User: A leucine on one of the target's helices sits amid several side chains of my starting nanobody. The target is the phosphocarrier protein HPr from a Planctomycetaceae bacterium.

Target: MTAATQELPQGPGPLTARRRVVFTRASGLHLRPADQLVRRAAAFQADIWLEGPGGRASGKSLLDLMVLAAACGTMLEIEARGPDAEEAVAALAALIGTGFEASEEGGHYAR

Starting nanobody: EVQLVESGGGLVQAGGFLRLSCELRGSTLSSSTSAWFRQAPGKEREFVAGMNYTARYAEFVKGRFTISRDNAKSTVYLQMSSLKPEDTAIYFCARSLRYRRGTTLDAETYWGRGTQVTVSS

Predicted structure:
């Protein structure tokens, strides 16, 4: 597609990426881990979605993620579309798969 | 200016009923996702119930509460039954608006001021 090849920073890599990951956090996808997901997703230009038993949720919408209501053992599919889609799915899969280890005890301080 | 107005809280005996309402005012935007959260003294705000096309409930309240909406009134409800003293909290309505910024789909969450629910034994 000639229009798609004009001066775009991305090479022949995927414009859409998908990754399945098992949600491993024993306490579920509560407000804090959902906020972590949104903050991580916000770093990417790609549109990001997560699909689980509660339906499809925007990875950049706190309430969508909360309604998704993922429990430990739930299989989620991460889908991203955009110039950084592969990086986005990798980052979110890592966060979900590790059970949000980097900020287990706390949200951010009020700033 | 978007404003969420909760109502319907109050003092009720254990085993009782309340219906909370959350009206969206000051906006013609439609939100596909609405939710109720609660915060007891000394505790963190926690999810209670939410809906987009389907309703989801926190495990601790499933079966006793029902979320619903009336789109004509821009209002979301939480029907609470079989109330217990541990349900005592400030209940907050939240709604999500999604918007596109360039090629990126972003979202913003709006919160109401909350309504107090107190359940006495």
């Amino acid at each position: 597609m000639t229009a798609a090849t004009q001066e775009l920073p991305q090479g022949p890599g995927p414009l859409t990426a998908r990754r399945r990951v098992v949600f491993t956090r024993a306490s579920g996808l509560h407000l804090r881990p959902a906020d972590q997901l949104v903050r991580r997703a916000a770093a990417f230009q790609a549109d990001i979605w997560l699909e689980g038993p509660g339906g499809r949720a925007s990875g950049k919408s706190l309430l969508d993620l909360m309604v998704l209501a993922a429990a430990c053992g739930t299989m989620l599919e991460i889908e991203a579309r955009g110039p950084d889609a592969e990086e986005a799915v990798a980052a979110l899969a890592a966060l979900i798969g590790t059970g949000f280890e980097a900020s287990e005890e706390g949200g951010h301080y009020a700033r | 200016e978007v404003q969420l107005v909760e109502s319907g809280g109050g003092l009720v005996q254990a085993g009782g009923f309340l219906r909370l309402s959350c009206e969206l005012r000051g906006s013609t935007l439609s939100s596909s996702t609405s939710a109720w959260f609660r915060q007891a003294p000394g505790k963190e705000r926690e999810f209670v119930a939410g809906m987009n096309y389907t309703a989801r409930y926190a495990e601790f309240v499933k079966g006793r509460f029902t979320i619903s909406r009336d789109n004509a009134k821009s209002t979301v409800y939480l029907q609470m039954s079989s109330l217990k003293p541990e349900d005592t909290a400030i209940y907050f309505c939240a709604r999500s608006l999604r918007y596109r910024r360039g090629t990126t789909l972003d979202a913003e969450t709006y919160w109401g001021r909350g309504t107090q629910v107190t359940v006495s034994s």

What surrounds that leucine?

Advisor: All structures and binding effects here are computed, not measured. With each chain numbered sequentially, without an antibody scheme, the leucine is target L63. Binder T33, F37, A94, S96 and T109 lie against it. Nearby, T33 hydrogen-bonds to target D64, and S96 to target S61.

User: What does R56K+S96D do to the nanobody?

Advisor: Predicted affinity is higher, so this candidate becomes the current lead. In CDR3, D96 keeps serine's hydrogen bond to target S61 and adds bonds to the backbone of L62 and L63, plausibly because a carboxylate suits backbone NH groups. In CDR2, residue 56 trades target G54 for A69 while staying against V67. Binder E44 loses its salt bridge to target R32. Neither mutation can be credited alone.

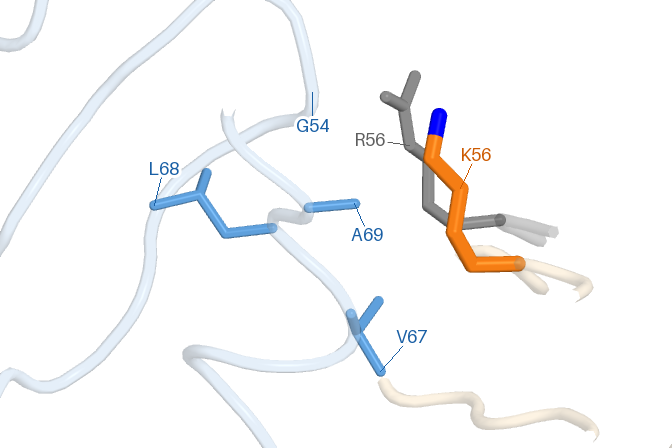
R56K near target G54, V67, L68 and A69, with the old side chain gray, the new one orange and target residues blue. Here and below, any dashes link polar atoms that lie close in one sampled model; the text goes by what most predictions agree on, which may be fewer bonds.

User: And adding T54R+D106F?

Advisor: The candidate ranks higher and takes over as the current lead. T54 in CDR2 only grazes target V67, whereas arginine reaches the backbone of G54 and V67 with hydrogen bonds. In CDR3, F106 rests against target K60, replacing a salt bridge. Binder N52 also gains a hydrogen bond to target D64. The added contacts may outweigh the lost charge pair.

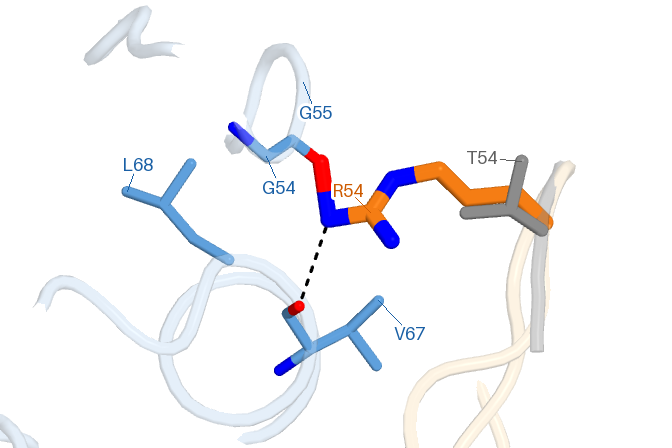
T54R beside target G54, G55, V67 and L68.

User: What about R100Q+L105K, both in CDR3?

Advisor: It is predicted to bind worse, so both are dropped. Residue 100 has no stable target contact before or after, but K105 loses the backbone hydrogen bond that L105 makes to target D47. Binder N52 and D96 also lose bonds to target D64 and L63, respectively.

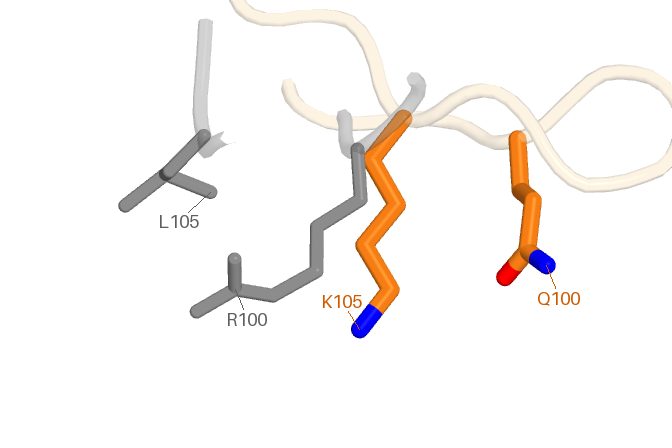
R100Q+L105K with the old binder overlaid on the new pose and no target residue close enough to draw.

User: How does R100E fare alone?

Advisor: It ranks lower than the current lead. Neither side chain holds a steady contact, yet the same N52 and D96 bonds disappear. Repulsion between glutamate and nearby target D47 is possible, though the contacts do not establish it.

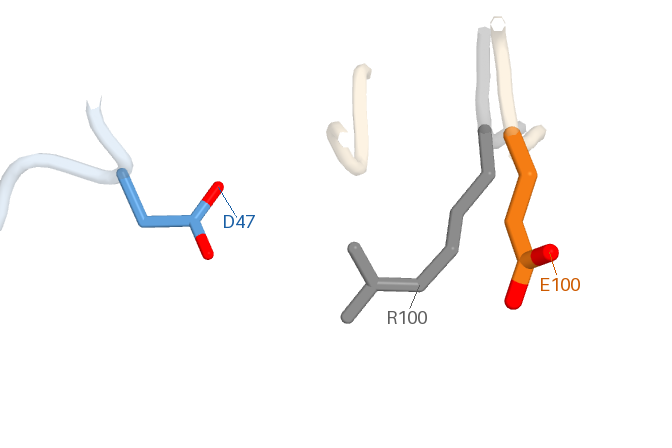
R100E near target D47.

User: What happens with K56R?

Advisor: Restoring arginine is predicted to be helpful, and this becomes the current lead. R56 keeps lysine's contacts with target V67 and A69 and adds a hydrogen bond to the M66 backbone, which its longer, branched tip probably reaches more easily. This suggests the earlier gain came from S96D.

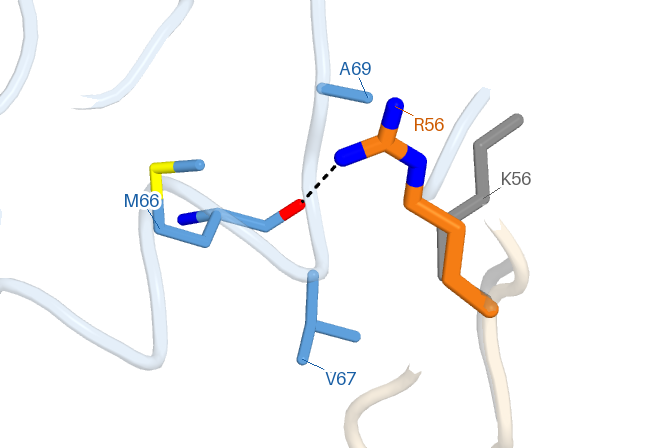
K56R beside target M66, V67 and A69.

User: And T109I in CDR3?

Advisor: Predicted affinity is lower, so threonine stays. T109 touches target L62 and L63, while isoleucine touches only L63, and binder D96 loses its hold on L63. The extra bulk may disturb the fit around that leucine.

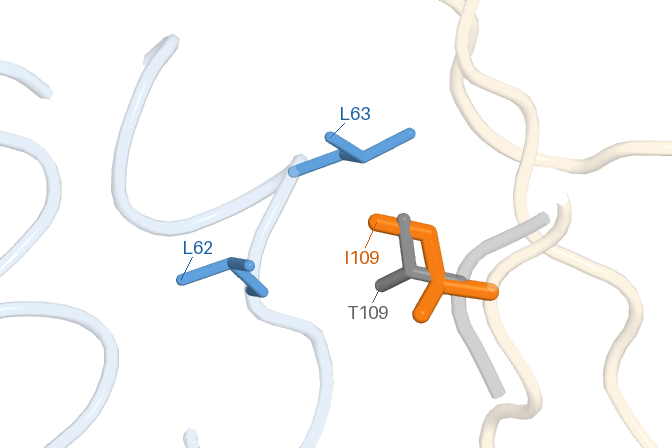
T109I beside target L62 and L63.

User: What does T33Y do in CDR1?

Advisor: It ranks far lower and is set aside. T33 sits against target L63 and hydrogen-bonds to D64. With tyrosine, the complex cannot be modelled reliably, so its contacts are unknown. A rigid ring may simply not fit here.

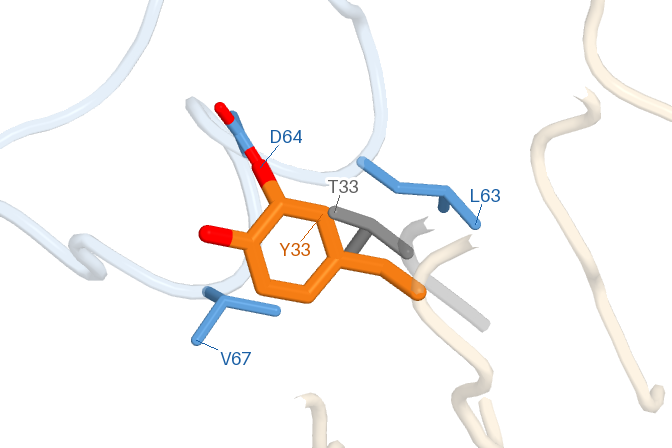
T33Y near target L63, D64 and V67.

User: How about A94T+L105I?

Advisor: This CDR3 pair is predicted to be harmful and is not kept. Residue 94 still touches target L63, and the backbone of residue 105 still bonds to target D47. The contacts leave the drop unexplained.

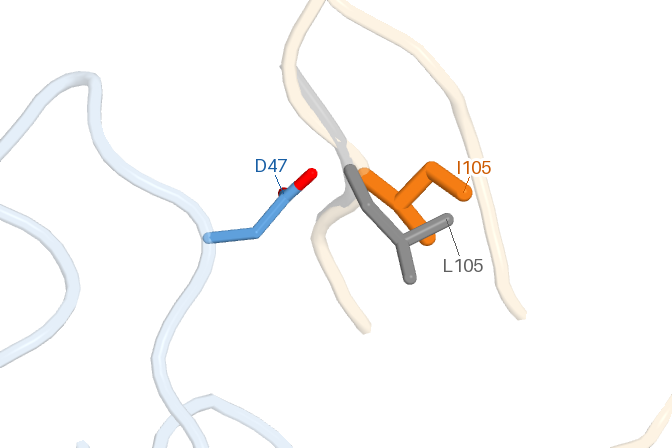
L105I beside target D47.

User: And A35N+R100Q?

Advisor: Predicted affinity is far lower, and the current lead stands. The binder shifts on the target. In CDR1, N35 still meets target L63, but puts a polar amide against a hydrocarbon side chain. In this lead R100 forms a salt bridge with target D47, which glutamine loses. Either change could be responsible.

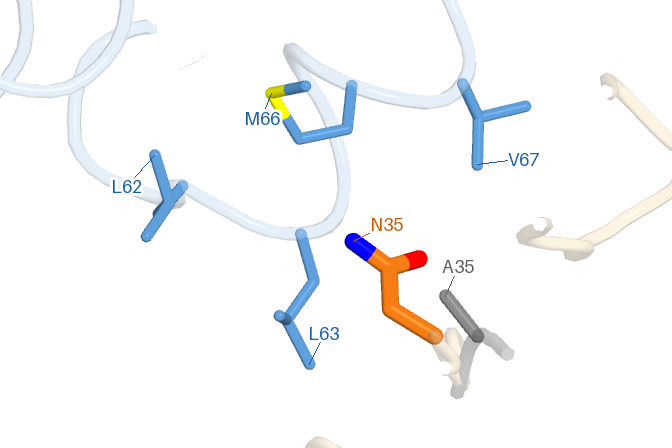
A35N near target L62, L63, M66 and V67.

User: What comes of T33R+R98H?

Advisor: It ranks about the same, so the current lead is retained. H98 in CDR3 gives up arginine's salt bridge to target D64 and only brushes S61. Meanwhile R33 forms its own bridge to D64 and still touches L63. One positive charge may stand in for the other, and a long, flexible side chain appears to fit at 33.

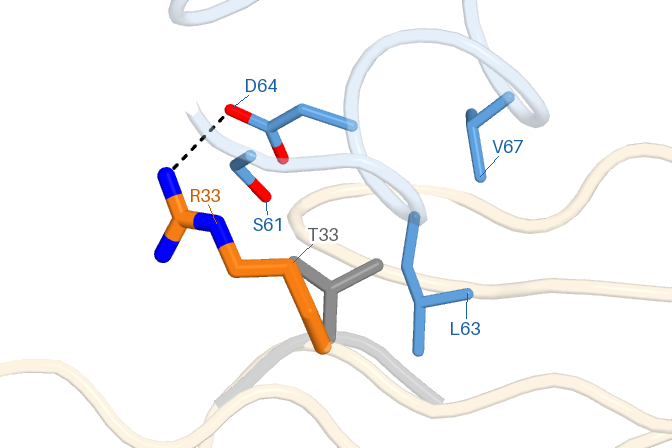
T33R near target S61, L63, D64 and V67.

User: And D96E+T109V?

Advisor: Together they are predicted to be harmless, but bring no gain and are not adopted. E96 keeps the hydrogen bond to target S61, loses the backbone bonds and lies close to the like-charged D64. Binder R98 gains a bond to S61, perhaps compensating. Valine, about the size of threonine, preserves contact with target L62 and L63.

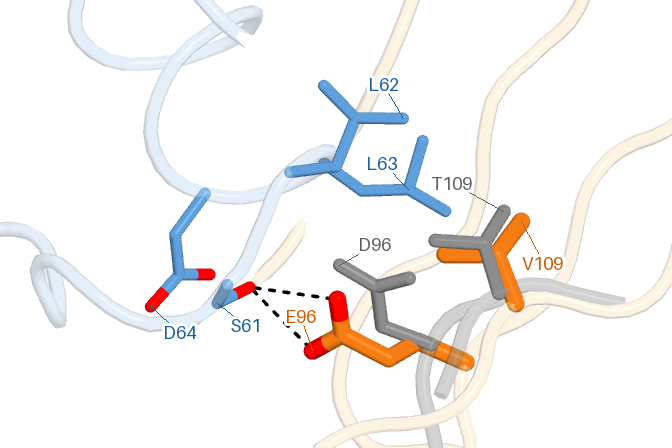
D96E+T109V beside target S61, L62, L63 and D64.

User: What about R98H+T104I?

Advisor: The candidate is predicted to bind worse and is discarded. H98 again loses the bridge to target D64, now with no R33 to replace it. In CDR3, I104 still touches target Q45 but lacks threonine's hydroxyl, and the hydrogen bond to the Q45 backbone goes. Both losses may contribute.

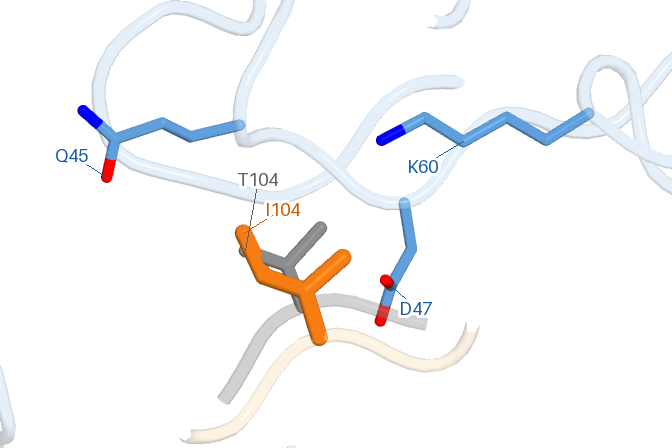
T104I near target Q45, D47 and K60.

User: And T104N alone?

Advisor: It ranks lower, so T104 stays. Asparagine hardly reaches target Q45 and loses the backbone bond, while binder N52 lets go of target D64. Polarity alone seems insufficient, and the placement of threonine's hydroxyl probably matters.

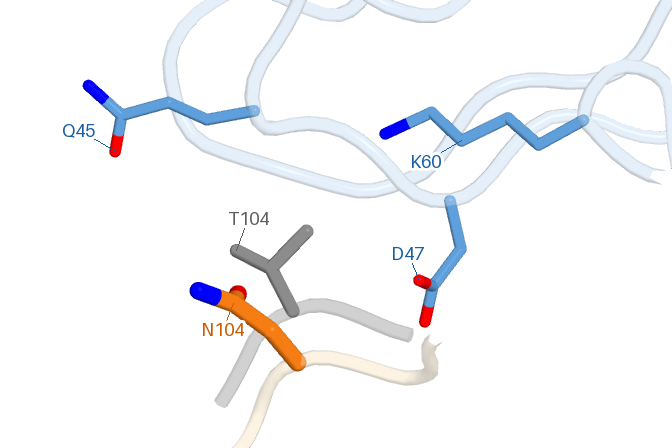
T104N near target Q45, D47 and K60.

User: How does A35L+R98Y do?

Advisor: It is predicted to bind far worse and is not carried forward. L35 reaches target M66 as well as L63, but binder F37 loses L63, suggesting crowding. Y98 lies against target S61 and replaces the salt bridge to D64 with an uncharged hydrogen bond.

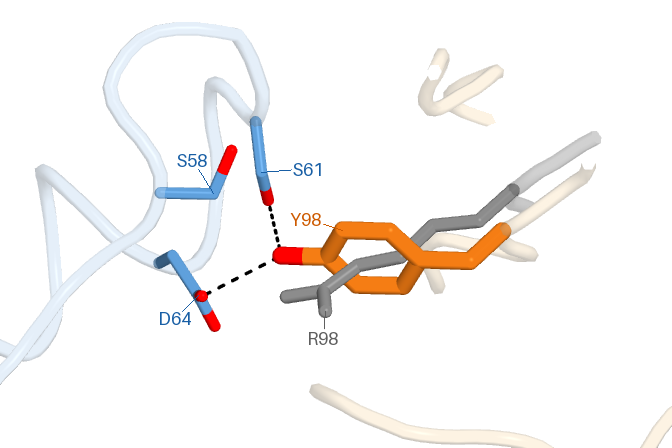
R98Y near target S58, S61 and D64.

User: What about A35I by itself?

Advisor: Predicted affinity is lower, so alanine remains. Isoleucine extends from target L63 to M66 and V67, but binder F37 loses target L31 and L63, and binder E44 loses its bridge to target R32. A larger residue here seems to gain contacts at its neighbours' expense.

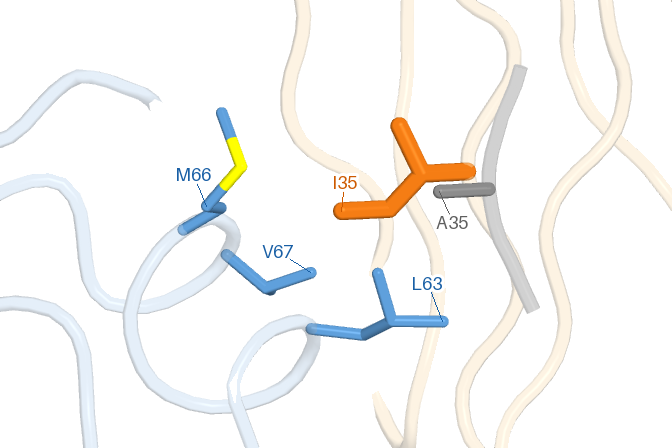
A35I beside target L63, M66 and V67.

User: And D96Y+R100I?

Advisor: The pair ranks far lower, leaving the current lead in place. Y96 touches target S61 and L63 but makes none of aspartate's hydrogen bonds, and I100 cannot pair with target D47. The binder moves, plausibly because two polar anchors vanish together.

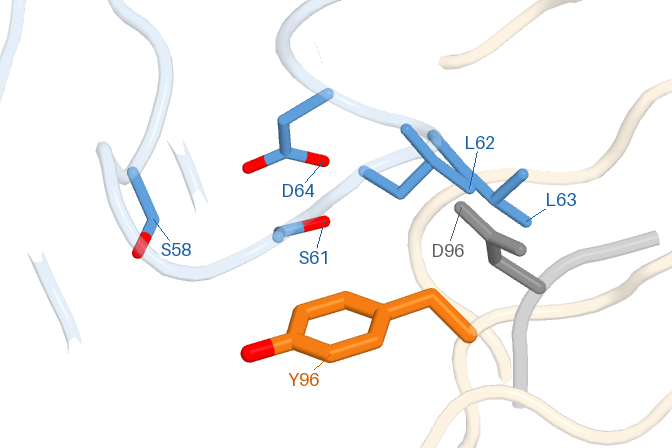
D96Y near target S58, S61, L62, L63 and D64.

User: What does G50Y+R56F do in CDR2?

Advisor: Predicted affinity is far lower, so neither is kept. Where glycine only skims target V67, Y50 meets L63, D64 and V67 and hydrogen-bonds to D64. However, binder T33 and N52 lose their own bonds to D64, perhaps displaced by the ring. F56 keeps target V67 but loses A69 and the M66 backbone bond.

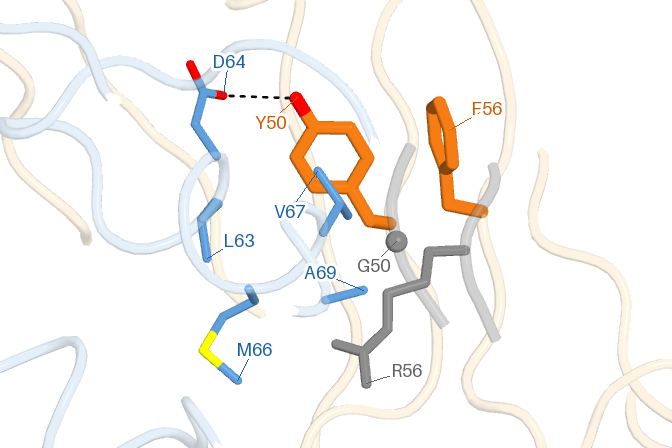
G50Y+R56F near target L63, D64, M66, V67 and A69.

User: Which design is best overall?

Advisor: It is the lead obtained with K56R, which differs from the start by T54R+S96D+D106F. It ranks far higher than the starting nanobody, and its interface is predicted with confidence.

Final nanobody: EVQLVESGGGLVQAGGFLRLSCELRGSTLSSSTSAWFRQAPGKEREFVAGMNYRARYAEFVKGRFTISRDNAKSTVYLQMSSLKPEDTAIYFCARDLRYRRGTTLFAETYWGRGTQVTVSS

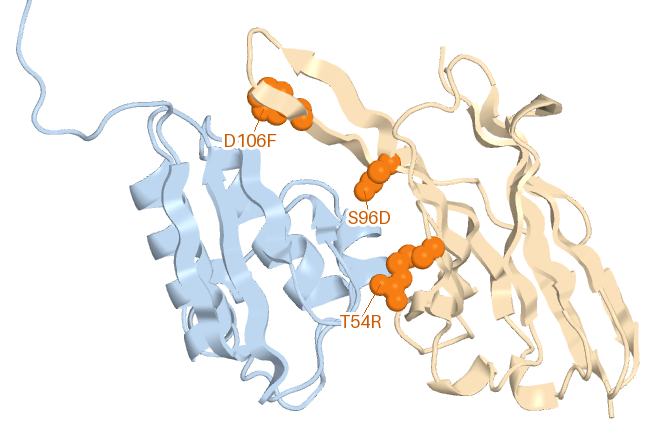
The final complex, with the target pale blue, the binder pale orange and side chains that differ from the start as orange spheres.

User: So what does this target want from a binder?

Advisor: The predictions favor a close fit around target L63, built from compact binder residues: T33, A35, A94 and T109. Framework F37 and F47 cover the adjacent target M66, and E44 pairs with target R32.

Around that core, they favor well-placed polar groups. An acidic residue at binder 96 bonds to target S61, with aspartate also reaching the L62 and L63 backbone. Target D64 takes hydrogen bonds from binder T33 and N52, plus a positive partner at 98 or possibly 33. Binder R54 and R56 reach the backbone of target G54 and M66. At the edge, binder R100 and the L105 backbone hold target D47, while T104 holds target Q45.

The predictions argue against tyrosine at binder 33, enlarging 35, isoleucine at 109, and replacing R100 or T104. Tyrosines at 50, 96 and 98 also fare poorly, though each appears only alongside another mutation. Extra bulk near target L63 tends to lower predicted affinity when it costs neighbouring contacts.